# Shaping a helical minibinder to an anti-sigma factor

A tryptophan stands out in this binding site, flanked by a nonpolar patch that gives way to acidic residues and a cluster of arginines. The site belongs to an anti-sigma regulatory factor (a Ser/Thr protein kinase) from Actinokineospora, and its designed partner is a 72-residue minibinder.

Target sequence: MGESAGSWSLSVPGVPASVAVTRRTLRSWLTKSGIACGLIDDVVLCASEAVTNAIQHGYRGAEGTVLVSVHLADEGVVLTVVDEGDWLPTQDGIGVSHGWGLPLIEAICRTVDLTRTLGKTVLTARLGMAT

Starting binder: PSSEELAKEIMERFKKEAREEFSKAKDPDEILDIYQEYKQKFKKEAEEKGISYEAALKQMLSFQKFFRDVLN

Backbone model:
Amino acid sequence: MGESAGSWSLSVPGVPASVAVTRRTLRSWLTKSGIACGLIDDVVLCASEAVTNAIQHGYRGAEGTVLVSVHLADEGVVLTVVDEGDWLPTQDGIGVSHGWGLPLIEAICRTVDLTRTLGKTVLTARLGMAT
Amino acid sequence: PSSEELAKEIMERFKKEAREEFSKAKDPDEILDIYQEYKQKFKKEAEEKGISYEAALKQMLSFQKFFRDVLN
Repeated sequence: MGESAGSWSLSVPGVPASVAVTRRTLRSWLTKSGIACGLIDDVVLCASEAVTNAIQHGYRGAEGTVLVSVHLADEGVVLTVVDEGDWLPTQDGIGVSHGWGLPLIEAICRTVDLTRTLGKTVLTARLGMAT
Repeated sequence: PSSEELAKEIMERFKKEAREEFSKAKDPDEILDIYQEYKQKFKKEAEEKGISYEAALKQMLSFQKFFRDVLN
């Protein structure tokens, strides 16, 4: 786990218990960072959805690692979730869950980018105080 | 009933149940835990009843908004 005034990161195993760990640890850090409570709630919700999706799409669960990063920027909050697990492709296109994960994240965020290359999936979401 | 009508009926029931559990929650993380439980319950019931993806997603977006309003 890495922390600084404007940056936070956490590496967790790809297991269901990691969702709650990520959520509570991230909320603790965000509360100290002085951003609005409503934005904290949205970031934590988005991170929870993104980590859940990363875990659900990892083929081997506990063998995968999920890296979660949050950066506080002038225009808002940037969340990044990296799954380096060994995914089996699905028929839903980008390799996000079978339905609702990505649209639900998109409804909260200003932007969501999802990139998948050679066993690595990177989701980048931007939340809050946009121009 | 159509997928849209059935999805709406299921979601209205879950919103009522979730609101009761939200009122007992001690902090926002507990509220989020309850929200995630009901999201999974809805997903499972929608699949079991053959509700279309579009109808289910529409109701899940409504539930997310409902949850975010509770936190506000």

All structures here are modeled, and every verdict on binding is a prediction drawn from them, not a measurement.

The tryptophan is target W100, surrounded at the start by binder F42, K43, Y53, A56, L57 and M60. The binder's second helix presents D29 and D33 to the target arginines R23, R24 and R27. Its third helix sets Q64 against target L45, L104 and I108, and R68 against target D42. Mutations are always in the binder, and each mutant is built from and compared with the best design so far.

## Along the second helix

The predicted effect of D29E, L32I and Q36I together is neutral. Binder E29 keeps the salt bridges to target R23 and R27 and also reaches R24, while I32 rests on R23 as the leucine does. Binder position 36 only grazes the target in either form. The mutations are not carried forward.

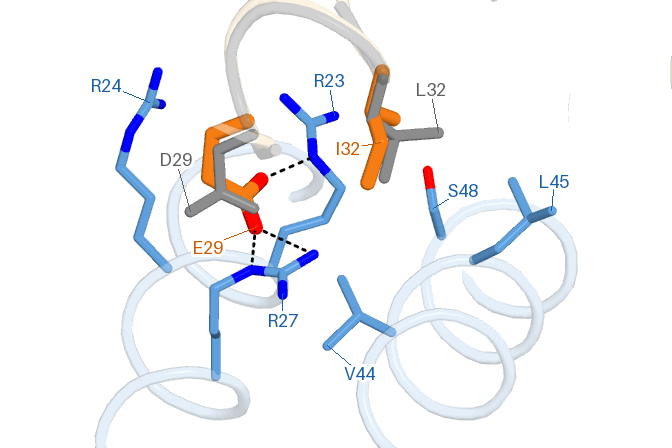
D29E and L32I near target R23, R24 and R27, with old side chains gray, new ones orange and target residues blue. Throughout, dashed lines are the polar contacts of just the one model drawn; a bond that most other predictions lack is treated as absent in the text.

Engineered into the best design so far, D29E, D33Q and K43Q are predicted to preserve binding. Binder E29 now pairs only with target R23, and Q33 replaces the salt bridges to R23 and R24 with a hydrogen bond to R23. Binder Q43 stays on target W100. A new hydrogen bond from binder Q36 to target S48 may offset some of the lost charge pairing. The starting design stays.

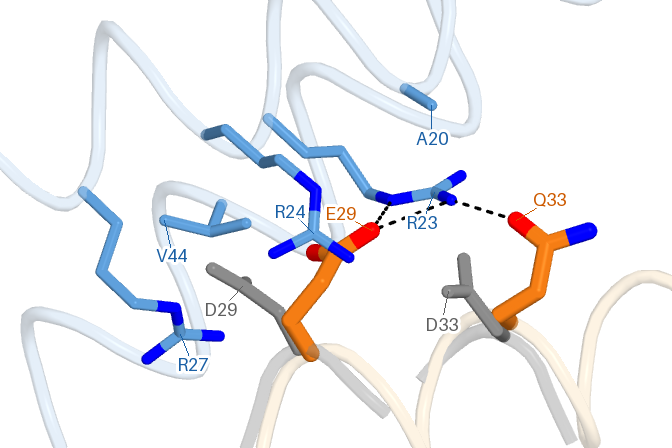
D29E and D33Q beside target A20, R23, R24 and R27.

From what the model says, Q40N likely has no effect on binding. Neither amide makes lasting contact with the target, so shortening the side chain probably costs little. A hydrogen bond appears between binder Y35 and target E49 without evident benefit, and the mutation is left behind.

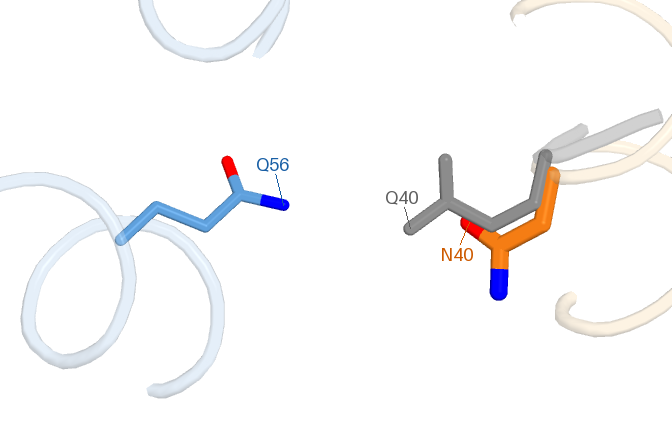
Q40N shown with target Q56.

Against the target, the mutant with D29G, Q36N and K43N is predicted to perform worse. Glycine gives up the salt bridges to target R23 and R27, offering only a backbone hydrogen bond to R23. Binder N36 remains peripheral, N43 adds a hydrogen bond to target W100, and Y53 loses its bond to the backbone of target G99. The missing charge is a plausible cause, though the mutations cannot be separated.

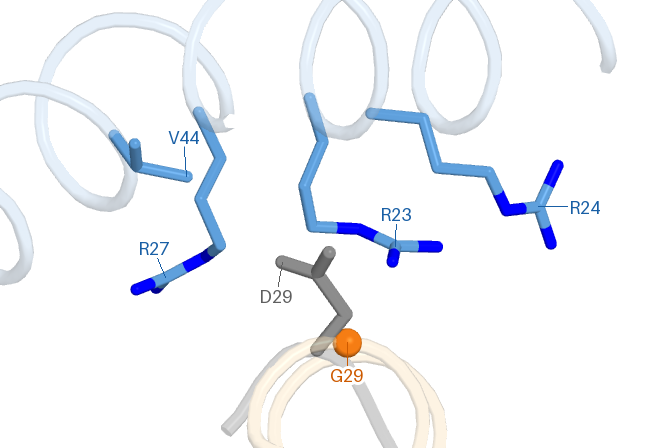
D29G near target R23, R24 and R27.

## The middle of the interface

When Q64W is introduced, predicted binding is greatly weakened. The original glutamine fits among target L45, L104 and I108 and hydrogen-bonds to the L104 backbone. The mutant cannot be placed reliably on the target, so its contacts are unknown. The bulky indole probably cannot reproduce that combination of fit and hydrogen bonding.

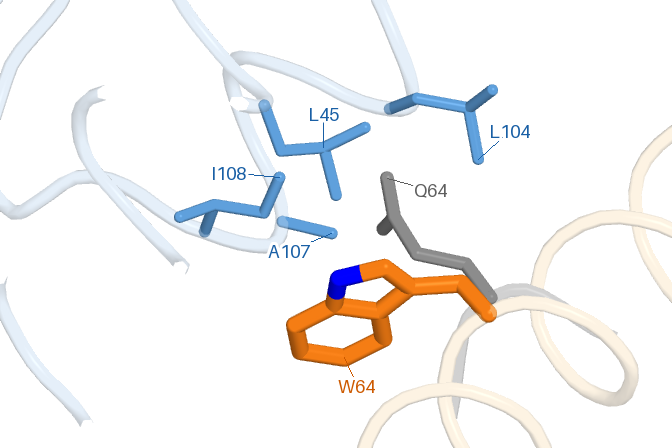
Q64W with target L45, L104, A107 and I108.

The computed effect of L61P on binding is strongly negative. Proline still touches target L104, as leucine does, so the contacts do not explain the drop. The likelier trouble is within the binder's third helix, since proline lacks the backbone NH that helical hydrogen bonding needs.

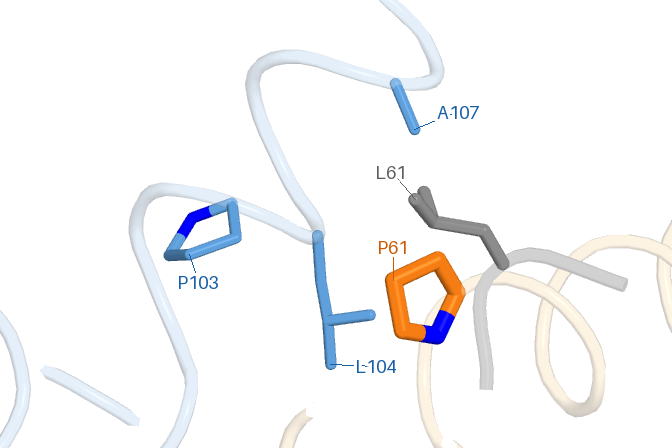
L61P beside target P103, L104 and A107.

Built into the best design so far, L32E, Y35W and L57V loosen modeled binding. Binder E32 forms salt bridges with target R23 and R27, but D29 lets go of R27, as though the acids compete. Binder W35 trades packing on target L45 for a hydrogen bond to E49, and the shorter V57 keeps target P103 but loses W100. The new polar contacts may not repay the lost nonpolar ones.

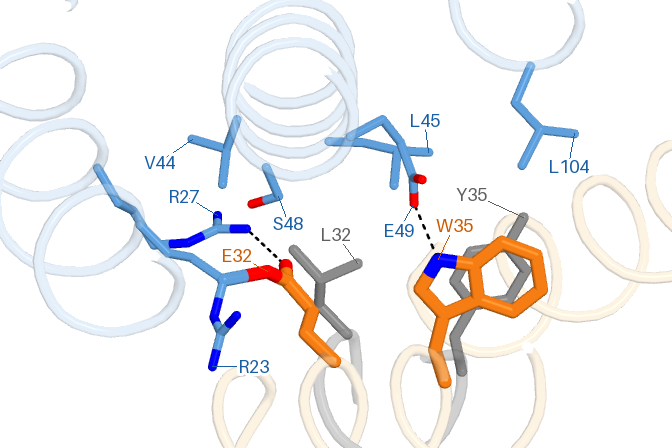
L32E and Y35W with target R23, R27, L45 and E49.

According to the model, K39Y likely leaves binding about the same. The lysine's salt bridge to target E49 gives way to a ring that lies against target T52, W100 and L104 and hydrogen-bonds to target Q56. Binder Y53 meanwhile loses its bond to target G99. Gains and losses seem to cancel, and the lysine stays.

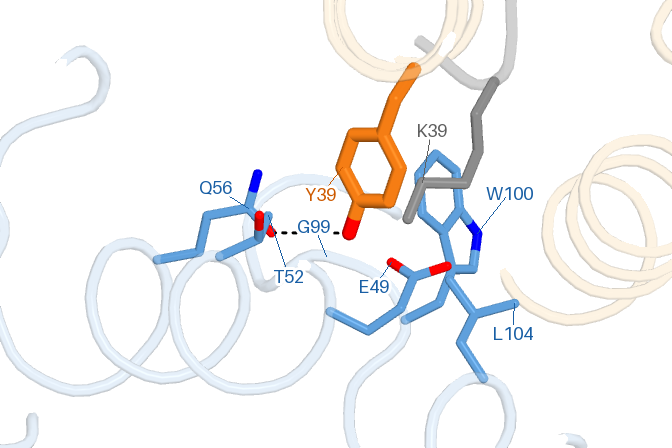
K39Y among target E49, T52, Q56, W100 and L104.

The mutant combining P28Y, K39Y and Q64M is expected to perform far worse than the best design so far. No trustworthy bound arrangement emerges. Since K39Y is tolerated alone, suspicion falls on removing the Q64 amide, which bonds to the target backbone, or on adding a large ring where binder P28 just brushes target R27 and D41.

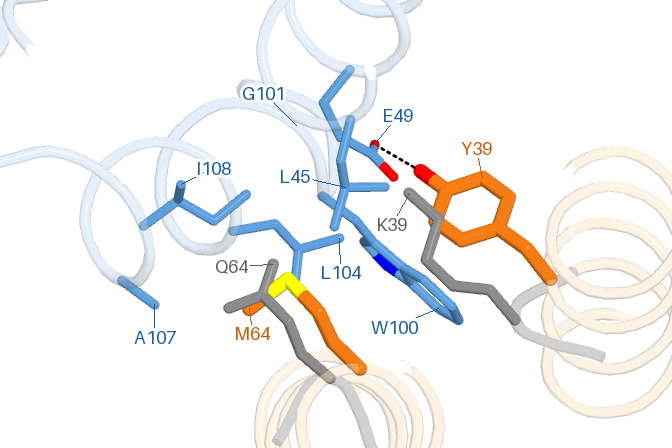
Q64M and K39Y with target L45, E49, W100, L104 and I108.

## The charged patches and the tryptophan's surroundings

When L32D, Y53I and R68K are introduced, computed binding is sharply weakened, and the model cannot settle on a placement. In the unmutated binder, L32 leans on target R23, Y53 engages G99 and W100, and R68 pairs with D42. Separate parts of the interface change at once, so no single mutation can be blamed.

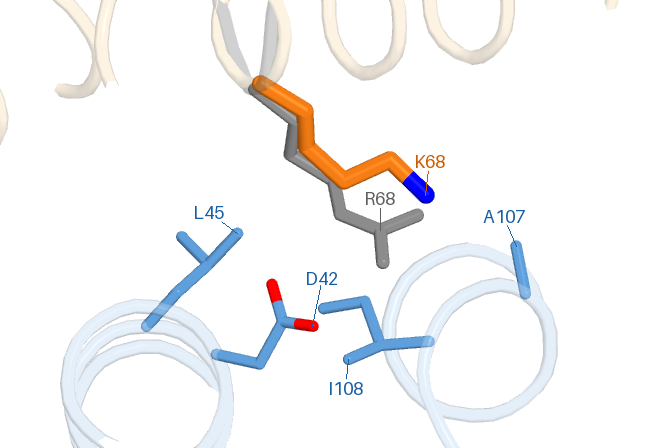
R68K near target D42, L45, A107 and I108, with the mutant laid onto the earlier design's pose.

The joint effect of D29T, L32A and D33P on predicted binding is strongly negative. With no dependable complex to inspect, the explanation rests on chemistry. The mutant removes the acids that pair with target R23, R24 and R27, trims the leucine lying on R23, and puts a proline inside a helix. Any of these could contribute.

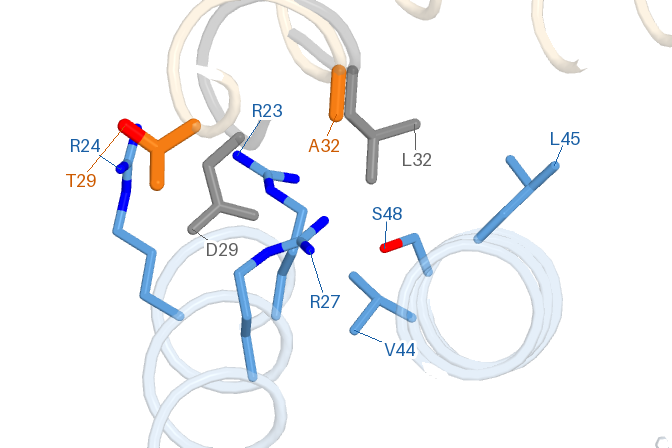
L32A and D29T near target R23, R24 and R27, superimposed on the earlier design's pose.

Placed in the best design so far, A56H is predicted to loosen binding. Histidine touches target W100 as alanine does, but binder F42 loses contact with that ring, and Y53 loses its hydrogen bond to target G99. A small side chain here probably leaves its neighbors room to close around the tryptophan.

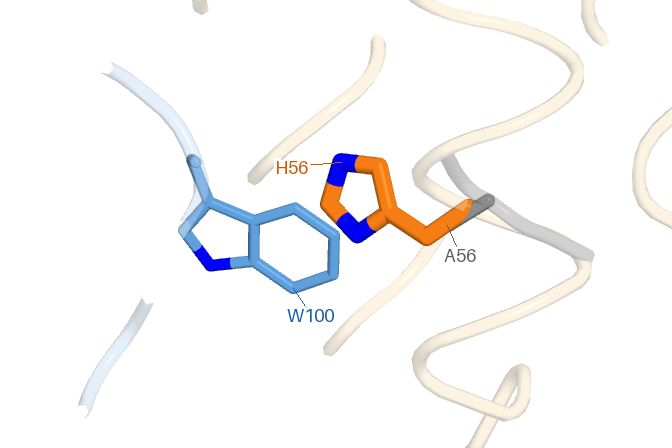
A56H beside target W100.

From what the model says, R68M likely diminishes binding. Methionine preserves the packing against target L45 but cannot form the salt bridge to D42. New contacts from binder E47 and Y53 to target V96 and H98 apparently do not compensate, which suggests that the arginine's charged tip matters.

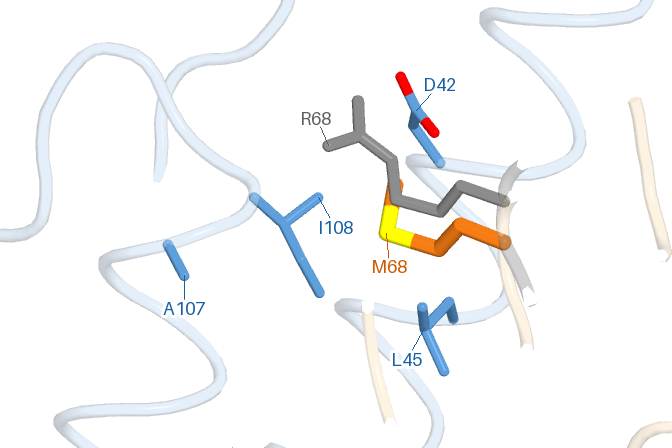
R68M with target D42, L45, A107 and I108.

Against the target, the mutant with Y35L, K43D and R68K fares worse in the prediction. Lysine retains the salt bridge to target D42, and binder D43 adds a hydrogen bond to target W100. However, binder L35 scarcely reaches target L45, and F67 comes away from it too. Thinner coverage of that leucine may be the cost, although no mutation is isolated.

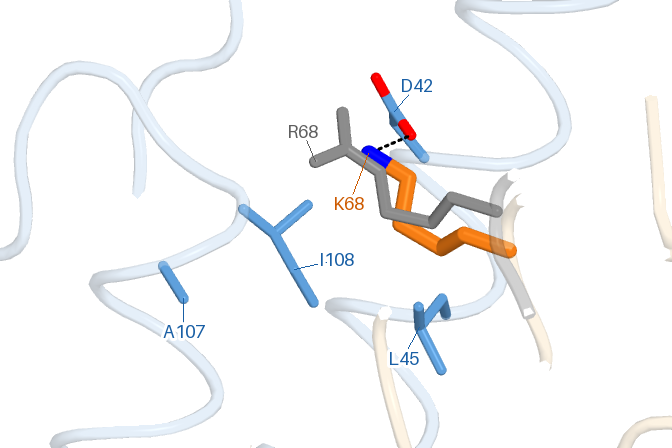
R68K beside target D42, L45, A107 and I108.

When D29W is introduced, modeled binding is severely weakened. The aspartate pairs with target R23 and R27, whereas the tryptophan mutant has no well-defined position on the target. A large uncharged ring is presumably a poor substitute for a carboxylate facing these arginines.

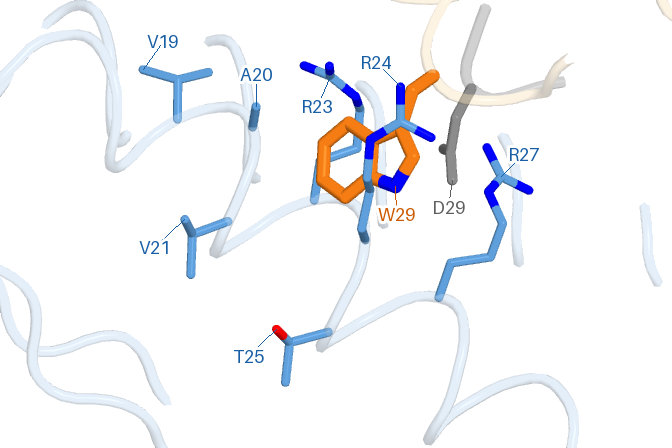
D29W near target R23, R24 and R27, with the mutant overlaid on the earlier design's pose.

## Across both contact helices

The predicted effect of L32V, K43L and Q64E is strongly negative. Binder V32 and L43 still touch target R23 and W100, respectively. Binder E64, however, loses the hydrogen bond to the backbone of target L104 and brings a negative charge close to target E49. Glutamate has glutamine's shape but no side-chain hydrogen to donate, so the lost bond and the repulsion are plausible causes, with the other mutations possibly contributing.

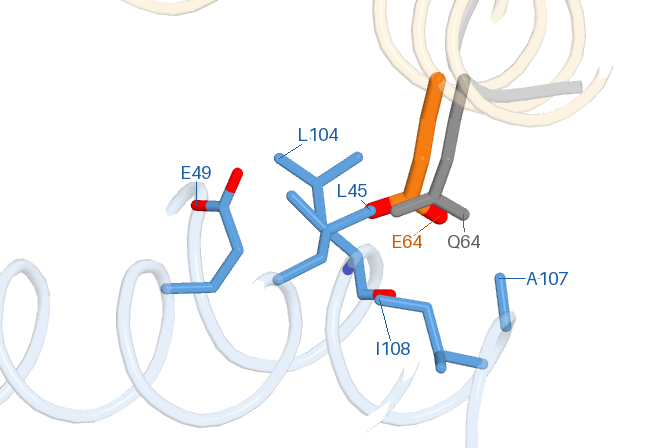
Q64E with target L45, E49, L104 and I108.

Engineered together, L32Q, Q40R and L71I are expected to preserve binding. Binder Q32 lies against target R23 and L45, I71 keeps the contact with target D41, and R40 finds no stable partner. Binder D29 loses its packing on target R27, but these substitutions appear tolerable. The starting sequence remains the best design so far.

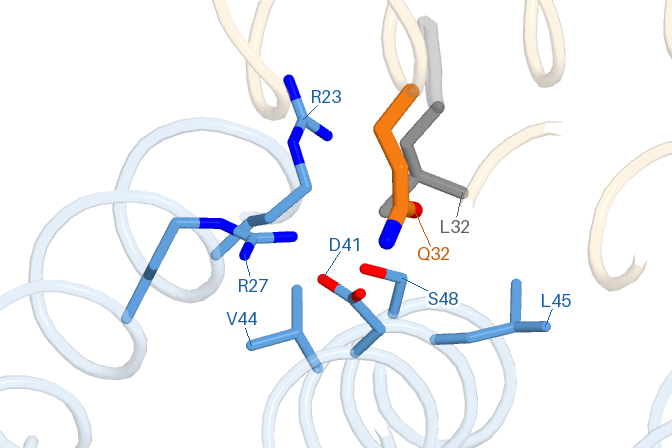
L32Q near target R23, R27, D41 and L45.

By the model's account, D29E alone likely enhances binding. Glutamate keeps the salt bridges to target R23 and R27, adds packing on R24, and hydrogen-bonds to R23 through its backbone. Binder P28 also settles against target R27. The same charge on a longer side chain seems to suit the cluster, and companion mutations may have masked this in the earlier D29E mutants. D29E is carried forward.

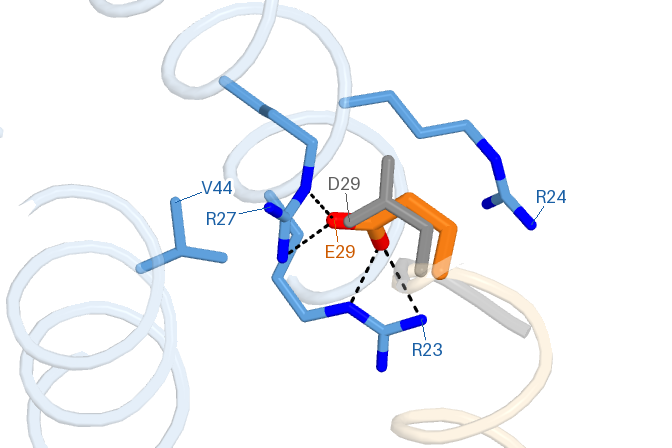
D29E with target R23, R24, R27 and V44.

The mutant adding K43Q, M60L and F67I is predicted to perform better than the D29E design. Binder Q43 and L60 stay on target W100 while giving up S97 and L104, respectively, and I67 makes no lasting contact where F67 meets target L45. Binder F42 also leaves target W100, and Q64 leaves L45. In return, binder Y35 lies against target E49, Q64 hydrogen-bonds to E49, and Q36 bonds to target T52. The gain may come from a reseating of the helices, and no one mutation can claim it. All three are kept.

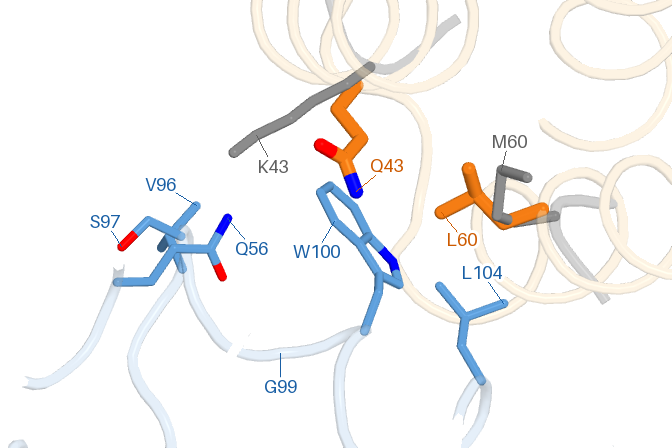
K43Q and M60L with target S97, G99, W100 and L104.

## What the target asks of a binder

The best design overall carries D29E, K43Q, M60L and F67I. It is predicted to bind far better than the starting design, and its interface is modeled with confidence.

Final binder: PSSEELAKEIMERFKKEAREEFSKAKDPEEILDIYQEYKQKFQKEAEEKGISYEAALKQLLSFQKFIRDVLN

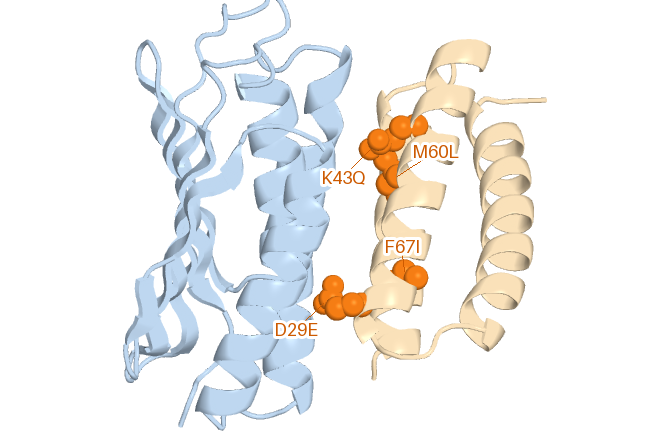
The final complex, with the target pale blue, the binder pale orange and side chains that differ from the start as orange spheres.

Opposite target R23, R24 and R27, the predictions favor acidic side chains, especially glutamate at binder position 29, with D33 alongside. Around target W100 they favor a largely nonpolar cradle of binder Y53, L57 and L60, edged by Q43, with a small alanine at position 56.

In the middle, they favor glutamine at binder position 64, where it packs against target L104 and I108 and hydrogen-bonds to E49 and the L104 backbone. Every mutant that replaces it has much poorer predicted binding. Binder Y35 covers target L45 and E49, and arginine is the preferred partner for target D42 at binder position 68. Binder positions 39, 40 and 71 accept the changes tried.

The predictions argue against proline within the contact helices, bulky rings at binder positions 29, 56 and 64, and removing the charge at 29 or 68. More tentatively, because the evidence comes from combined mutations, they also discourage placing an acid beside target E49.